The target is a bacterial HTH merR-type domain-containing protein.

Target sequence: MDIKKLYYSIGEVSKMTGLKQYVLRYWETEFKQLKPQKNRSGNRTYRQADIDTILTIKSLLYDKKFTIVGARKQLNSGVEGMGDGEEGSTSSGMSEKQKTALGEIKEELQKILDIIAE

Starting minibinder sequence: SRIKNKRIIKLAKKVIKKGKILINELDDMELSEKEDKILELLADIVIILIGFKRYLEKGFNGKIYEKYVKELTKKIRALLAQ

Every structure and every change in binding described here is a computed prediction, not a measurement.

## Step 1: M29I

Predicted affinity for the target after M29I: essentially unchanged. Binder M29, in the loop between helices 1 and 2, lies against target loop residues S91 and G93. Isoleucine keeps only the S91 contact, while neighbouring binder E30 adds a backbone hydrogen bond to target G93. A shorter hydrophobic side chain seems adequate. The starting design remains the template.

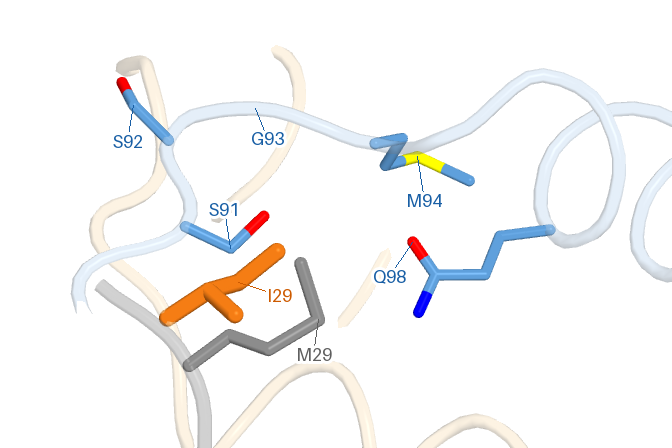
M29I near target S91, S92, G93 and M94, with the old side chain gray, the new one orange and target residues blue. Only one of the repeated predictions is pictured each time, with dashes for its possible hydrogen bonds; the description keeps to bonds found in a majority of the models.

## Step 2: E30D+L42H

The predicted binding outcome for E30D+L42H, compared with the template, is a large loss. In the template, binder loop residue E30 pairs its backbone with target S91, and L42 on binder helix 2 meets target L102. The variant cannot be placed reliably. A polar histidine may suit that hydrophobic contact poorly, but this step cannot separate the two substitutions. Neither is kept.

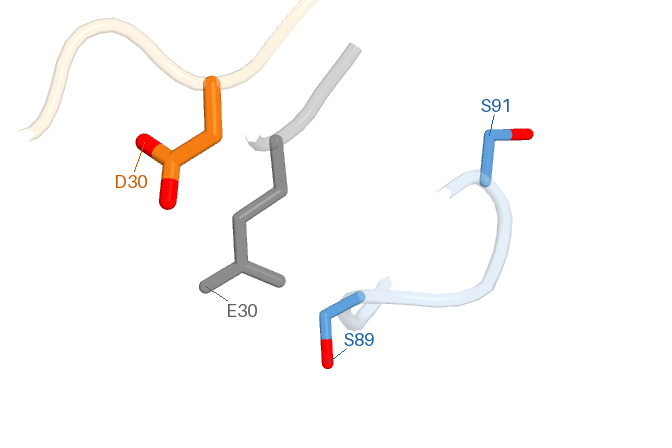
E30D near target S89 and S91, with the variant laid onto the template's pose.

## Step 3: N24P

Were the binder to take on N24P, the expected result would be an improvement in binding. N24, late in binder helix 1, only grazes target Y26, E30, I68 and V69, whereas proline settles against I68. Binder D27 also gains a hydrogen bond to target Y62, and binder L39 reaches target Y22. Although proline often disrupts helices, its compact nonpolar ring may fit this largely hydrophobic patch better than an amide. N24P enters the template.

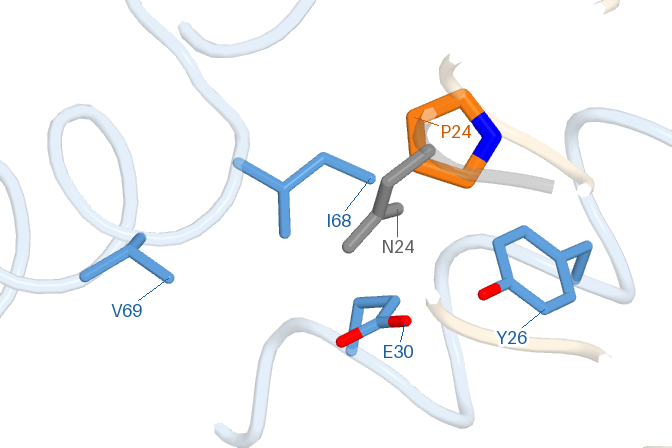
N24P beside target Y26, E30, I68 and V69.

## Step 4: V46Y

The computed consequence of V46Y for complex formation is a large loss. V46 on binder helix 2 rests against target Y26. The new tyrosine finds no lasting partner and the binder shifts, breaking the salt bridge from its K18 to target E108 and the hydrogen bond from its K20 to the backbone of target T29. The ring is probably too large for valine's space, and the template keeps V46.

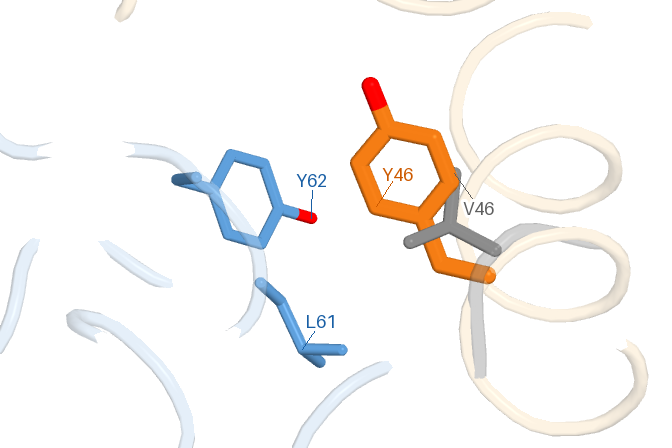
V46Y near target L61 and Y62, with the old binder laid onto the new pose.

## Step 5: L26W

For the L26W variant, the predicted strength of binding shrinks sharply. L26, near the end of binder helix 1, contacts target M94. With tryptophan there is no dependable model of the complex, so its contacts are unknown. One reading is that the rigid indole overfills a space where leucine and methionine fit together. L26 stays.

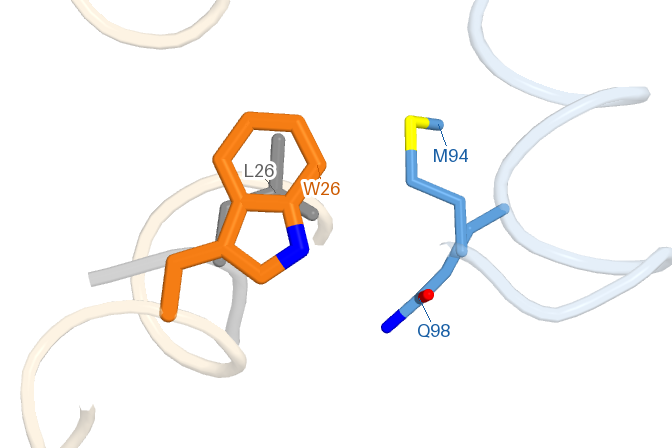
L26W near target M94 and Q98, with the variant laid onto the template's pose.

## Step 6: A43V+E66L

Predicted affinity after A43V+E66L: improved. Both positions keep their partners: residue 43 on binder helix 2 touches target Y22 and Y26, and residue 66 on helix 3 touches target I116. Valine may fill the space by the rings more fully, and leucine may suit a nonpolar neighbour better than glutamate, but neither can be credited alone. Binder D36 gains a hydrogen bond to target Y22, while binder V46 and I47 lose contact with target Y26. Both substitutions are carried forward.

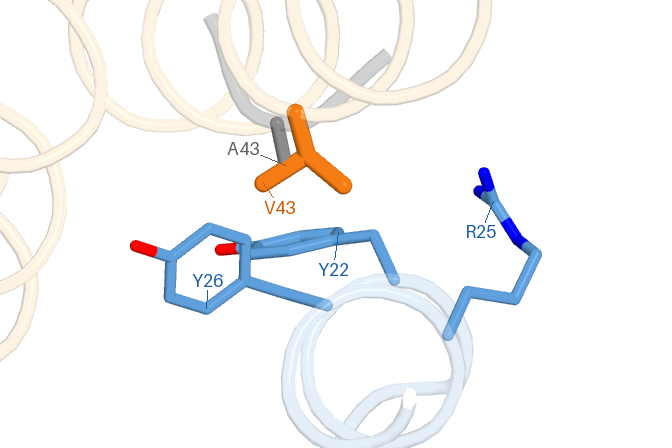
A43V beside target Y22, R25 and Y26.

## Step 7: V15Y+L22W

Against the template, the modelled binding outcome for V15Y+L22W is a heavy loss. Both sites are on binder helix 1, with V15 against target I105 and E108 and L22 against target Q98 and L102. No trustworthy arrangement emerges for the variant. Large aromatic rings could hold the helices apart, though either substitution might be responsible. Both are dropped.

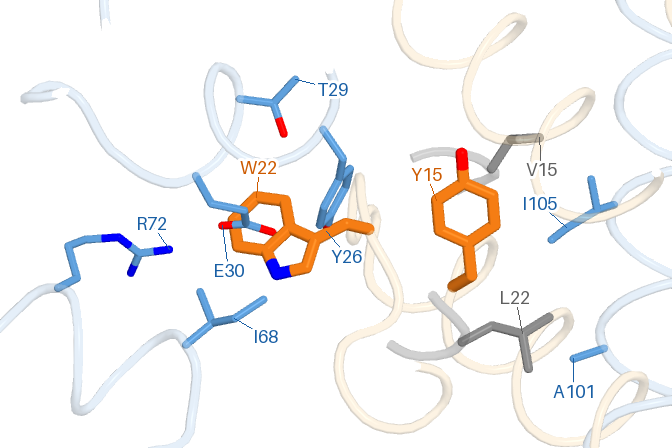
V15Y+L22W laid onto the template's pose, with target residues including Y26, I68, A101 and I105.

## Step 8: M29S

With M29S, the binder would be expected to lose binding strength. In the current template, binder M29 spans target S92, G93 and M94; serine holds no stable contact. Farther away, binder K4 and I8 let go of target I116. Since isoleucine is tolerated in step 1, this loop position appears to need more nonpolar surface than serine offers. M29 is retained.

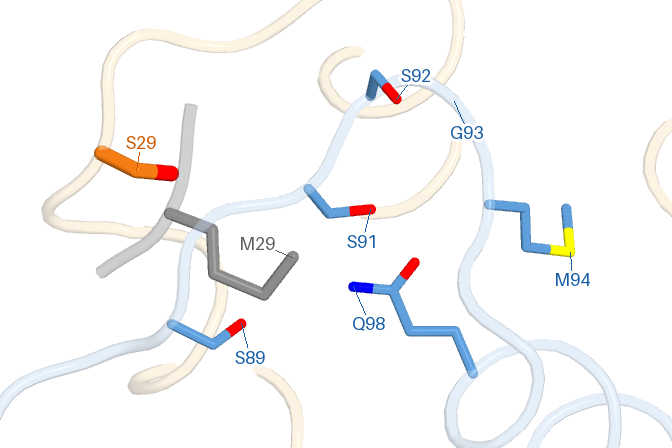
M29S near target S91, S92, G93 and M94.

## Step 9: E30D

E30D alone makes no real difference to predicted complex formation. Aspartate in the binder loop preserves the hydrogen bond to target S91, which joins the two backbones and so need not depend on side-chain length. This points to L42H as the likelier cause of the loss in step 2, although the template has since changed. E30D is not adopted.

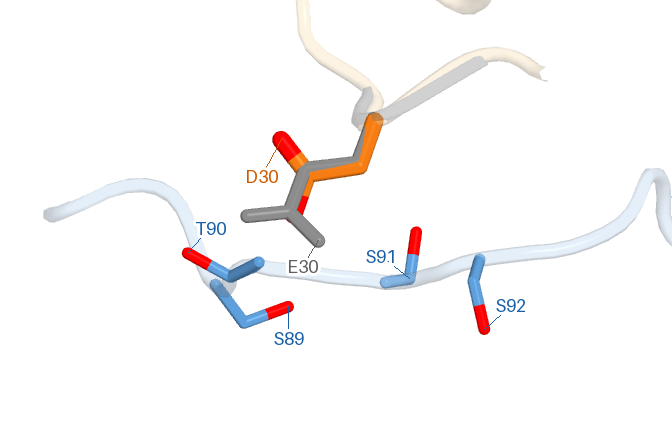
E30D beside target S89, T90, S91 and S92.

## Step 10: L22N

For the L22N variant, computed binding strength falls steeply. Leucine on binder helix 1 sits against target Q98 and L102. Asparagine makes no persistent contact, and the binder adopts a different pose. Replacing leucine with a polar group of broadly similar shape probably removes a hydrophobic anchor that positions the helix. The template keeps L22.

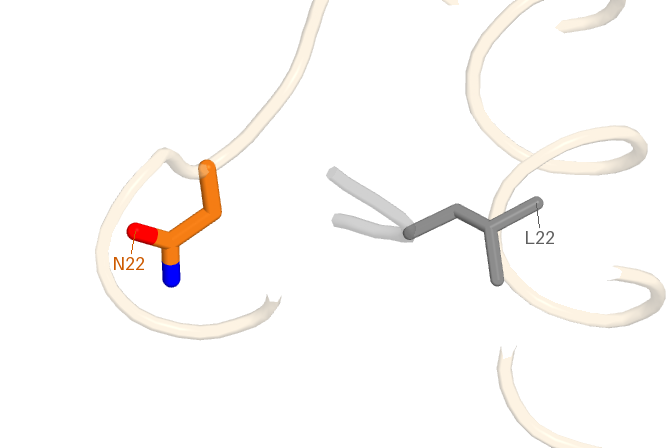
L22N with the old binder laid onto the new pose and no target residue near enough to draw.

## Step 11: I8V+I45H

Predicted affinity after I8V+I45H: about the same. On binder helix 1, the shorter V8 keeps target I115 but no longer reaches I116, and binder K4 loses its hydrogen bonds to the backbone of both. On helix 2, H45 meets target L109 as isoleucine does. These contacts seem to have some slack, although opposing effects could be cancelling. The template is unchanged.

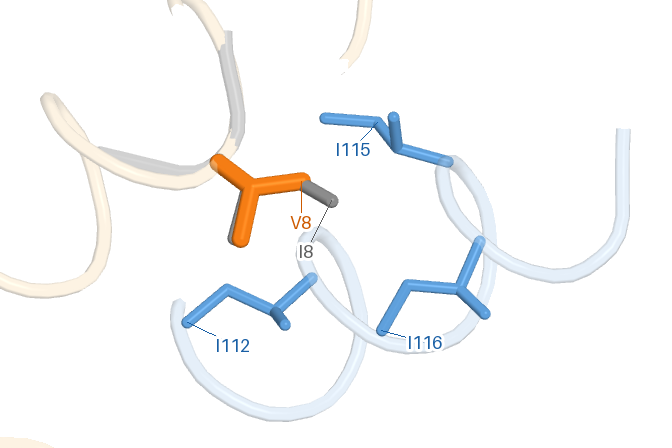
I8V near target I112, I115 and I116.

## Step 12: D27I

The predicted binding outcome for D27I, relative to the template, is a gain. At the end of binder helix 1, aspartate's hydrogen bond to target Y62 gives way to isoleucine packing against target V23. Binder P24 now also contacts target Y26, and binder K20 recovers its hydrogen bond to the backbone of target T29. Covering nonpolar surface here is plausibly worth more than the lost polar bond. D27I joins the template.

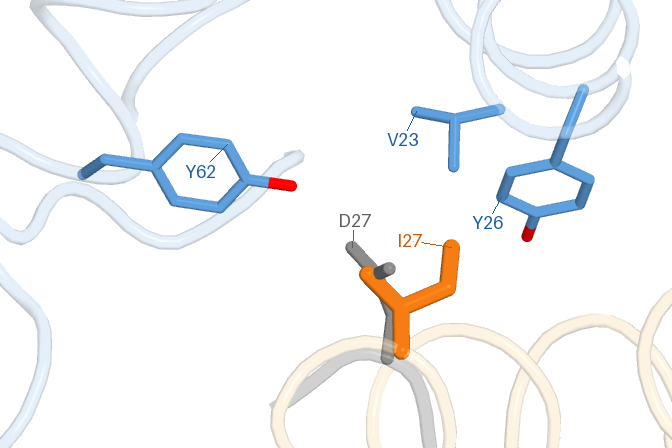
D27I beside target V23, Y26 and Y62.

## Step 13: E30F

Were the binder to take on E30F, the modelled result would be a severe loss of binding. Binder E30 holds target S91 through its backbone, and the phenylalanine variant has no reliable placement. That backbone contact does not explain the loss. Given that aspartate is tolerated, the loop may need a polar or acidic residue here, or lack room for a ring. E30F is set aside.

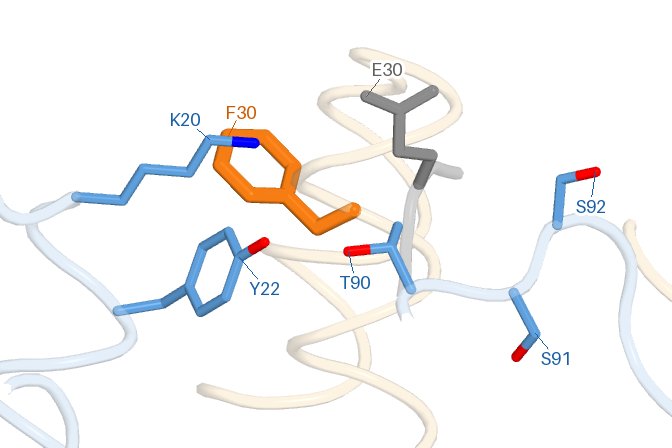
E30F laid onto the template's pose, near target K20, Y22, T90, S91 and S92.

## Step 14: V15I+E35D

The computed consequence of V15I+E35D for complex formation is negligible. On binder helix 1, I15 keeps target I105 and E108 and adds L109. On helix 2, D35 still touches target M94 but loses the hydrogen bond to its backbone, presumably for lack of reach. These conservative changes may each be minor, or may offset one another. Neither is carried forward.

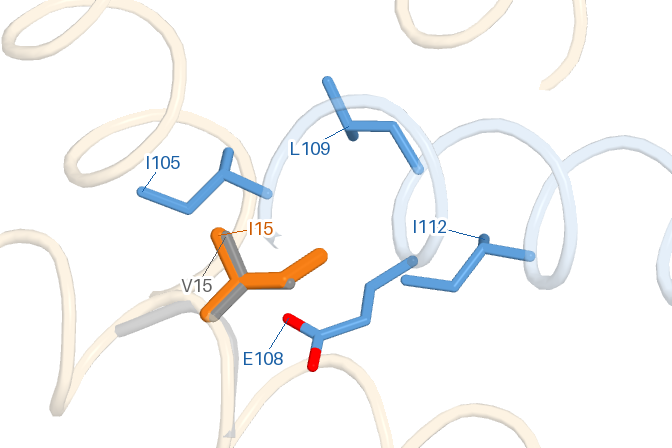
V15I among target I105, E108, L109 and I112.

## Step 15: K18A

For the K18A variant, the predicted strength of binding persists. K18 on binder helix 1 forms salt bridges with target E104 and E108 and lies along I105; alanine retains only the I105 contact. Ion pairs that compete with water often contribute little, which may apply here. New contacts, including binder L26 with target Q98, could also compensate. K18 stays in the template.

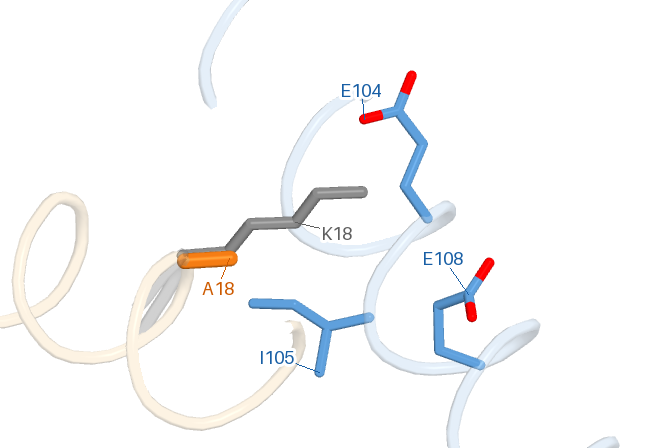
K18A facing target E104, I105 and E108.

## Step 16: L80I

Expected affinity after L80I: effectively unchanged. Near the end of binder helix 3, leucine and isoleucine both lean on target L102 and K106. The two have the same size and similar hydrophobicity, and the site seems indifferent to where the chain branches. The template keeps leucine.

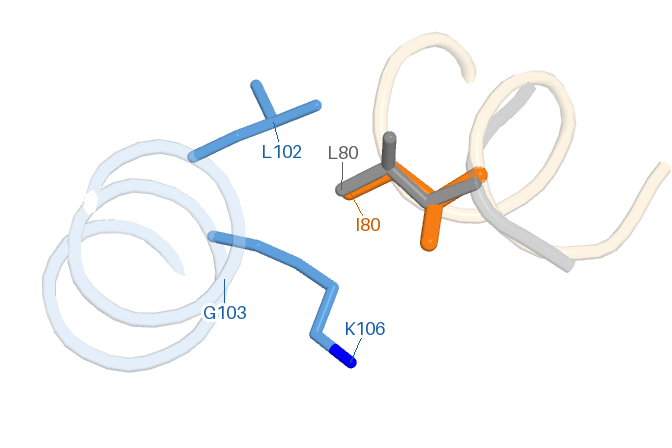
L80I beside target L102, G103 and K106.

## Step 17: L72A

Compared with the template, the predicted binding outcome for L72A is a wash. L72 on binder helix 3 only brushes target L109, and alanine has no consistent target contact. Binder L49 and V69 also lose touch with L109, at no evident cost. Position 72 appears marginal to the interface, and the substitution is not kept.

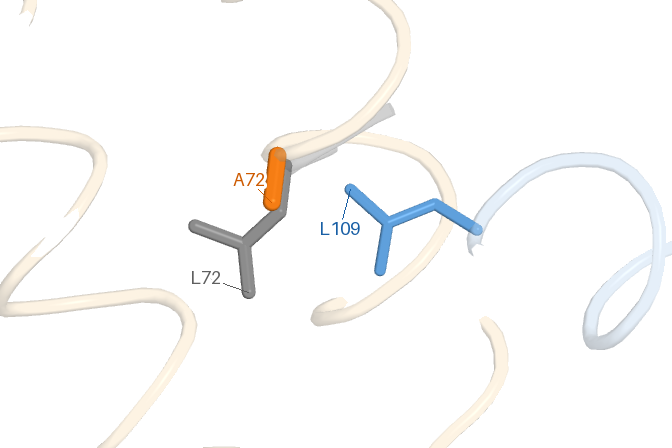
L72A near target L109.

## Step 18: L80Y

With L80Y, the binder would show no appreciable change in predicted binding. Tyrosine keeps leucine's contacts with target L102 and K106 and adds G103, while binder I76 slips off K106. Taken with L80I, this suggests that the end of helix 3 has room for varied side chains without rewarding extra bulk. L80 remains.

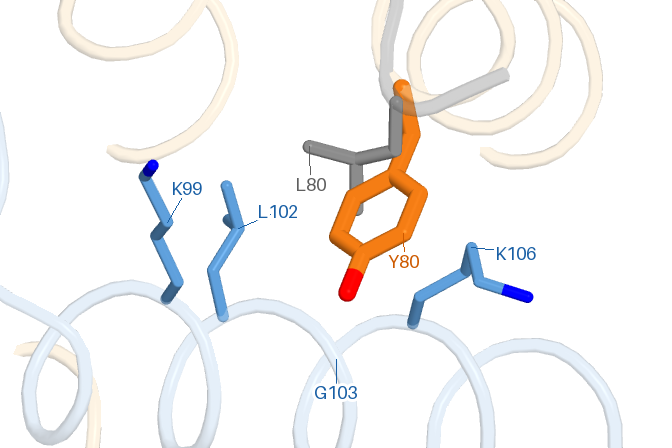
L80Y beside target K99, L102, G103 and K106.

## The resulting design

The best design is the template from step 12, carrying N24P+D27I+A43V+E66L. It is predicted to bind far better than the start, and its interface is modelled with confidence.

Final sequence: SRIKNKRIIKLAKKVIKKGKILIPELIDMELSEKEDKILELLVDIVIILIGFKRYLEKGFNGKIYLKYVKELTKKIRALLAQ

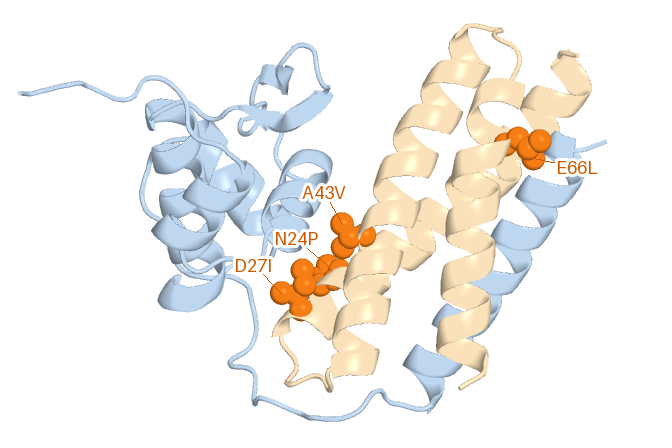
The whole final complex, with the target pale blue, the binder pale orange and side chains that differ from the start as orange spheres.

## What the predictions favor

The predictions favor a binder that covers two largely hydrophobic surfaces. One is the target helix bearing L102, I105, L109, I112, L113 and I116, met by all three binder helices. Leucine at binder position 22 is the clearest anchor, and leucine at 42 probably matters too. The other is the patch around target Y22, V23, Y26 and I68, where compact nonpolar residues do well: proline at binder 24, isoleucine at 27 and valine at 46. Binder V43 and L66, one on each surface, are favored as a pair.

The target loop from S91 to M94 is best served by leucine at binder 26, methionine or isoleucine at 29, and glutamate or aspartate at 30, whose backbone pairs with the target's. Binder positions 18, 72 and 80 tolerate the replacements tried, so an added contact or a lost salt bridge alone says little about predicted affinity.

The models disfavor large aromatic residues at binder 26, 30 and 46, and at 15 and 22 together. They also disfavor polar replacements for the hydrophobic residues at 22 and 29, and probably 42. Where the chains fit closely, the preference is for nonpolar side chains just large enough to fill the space.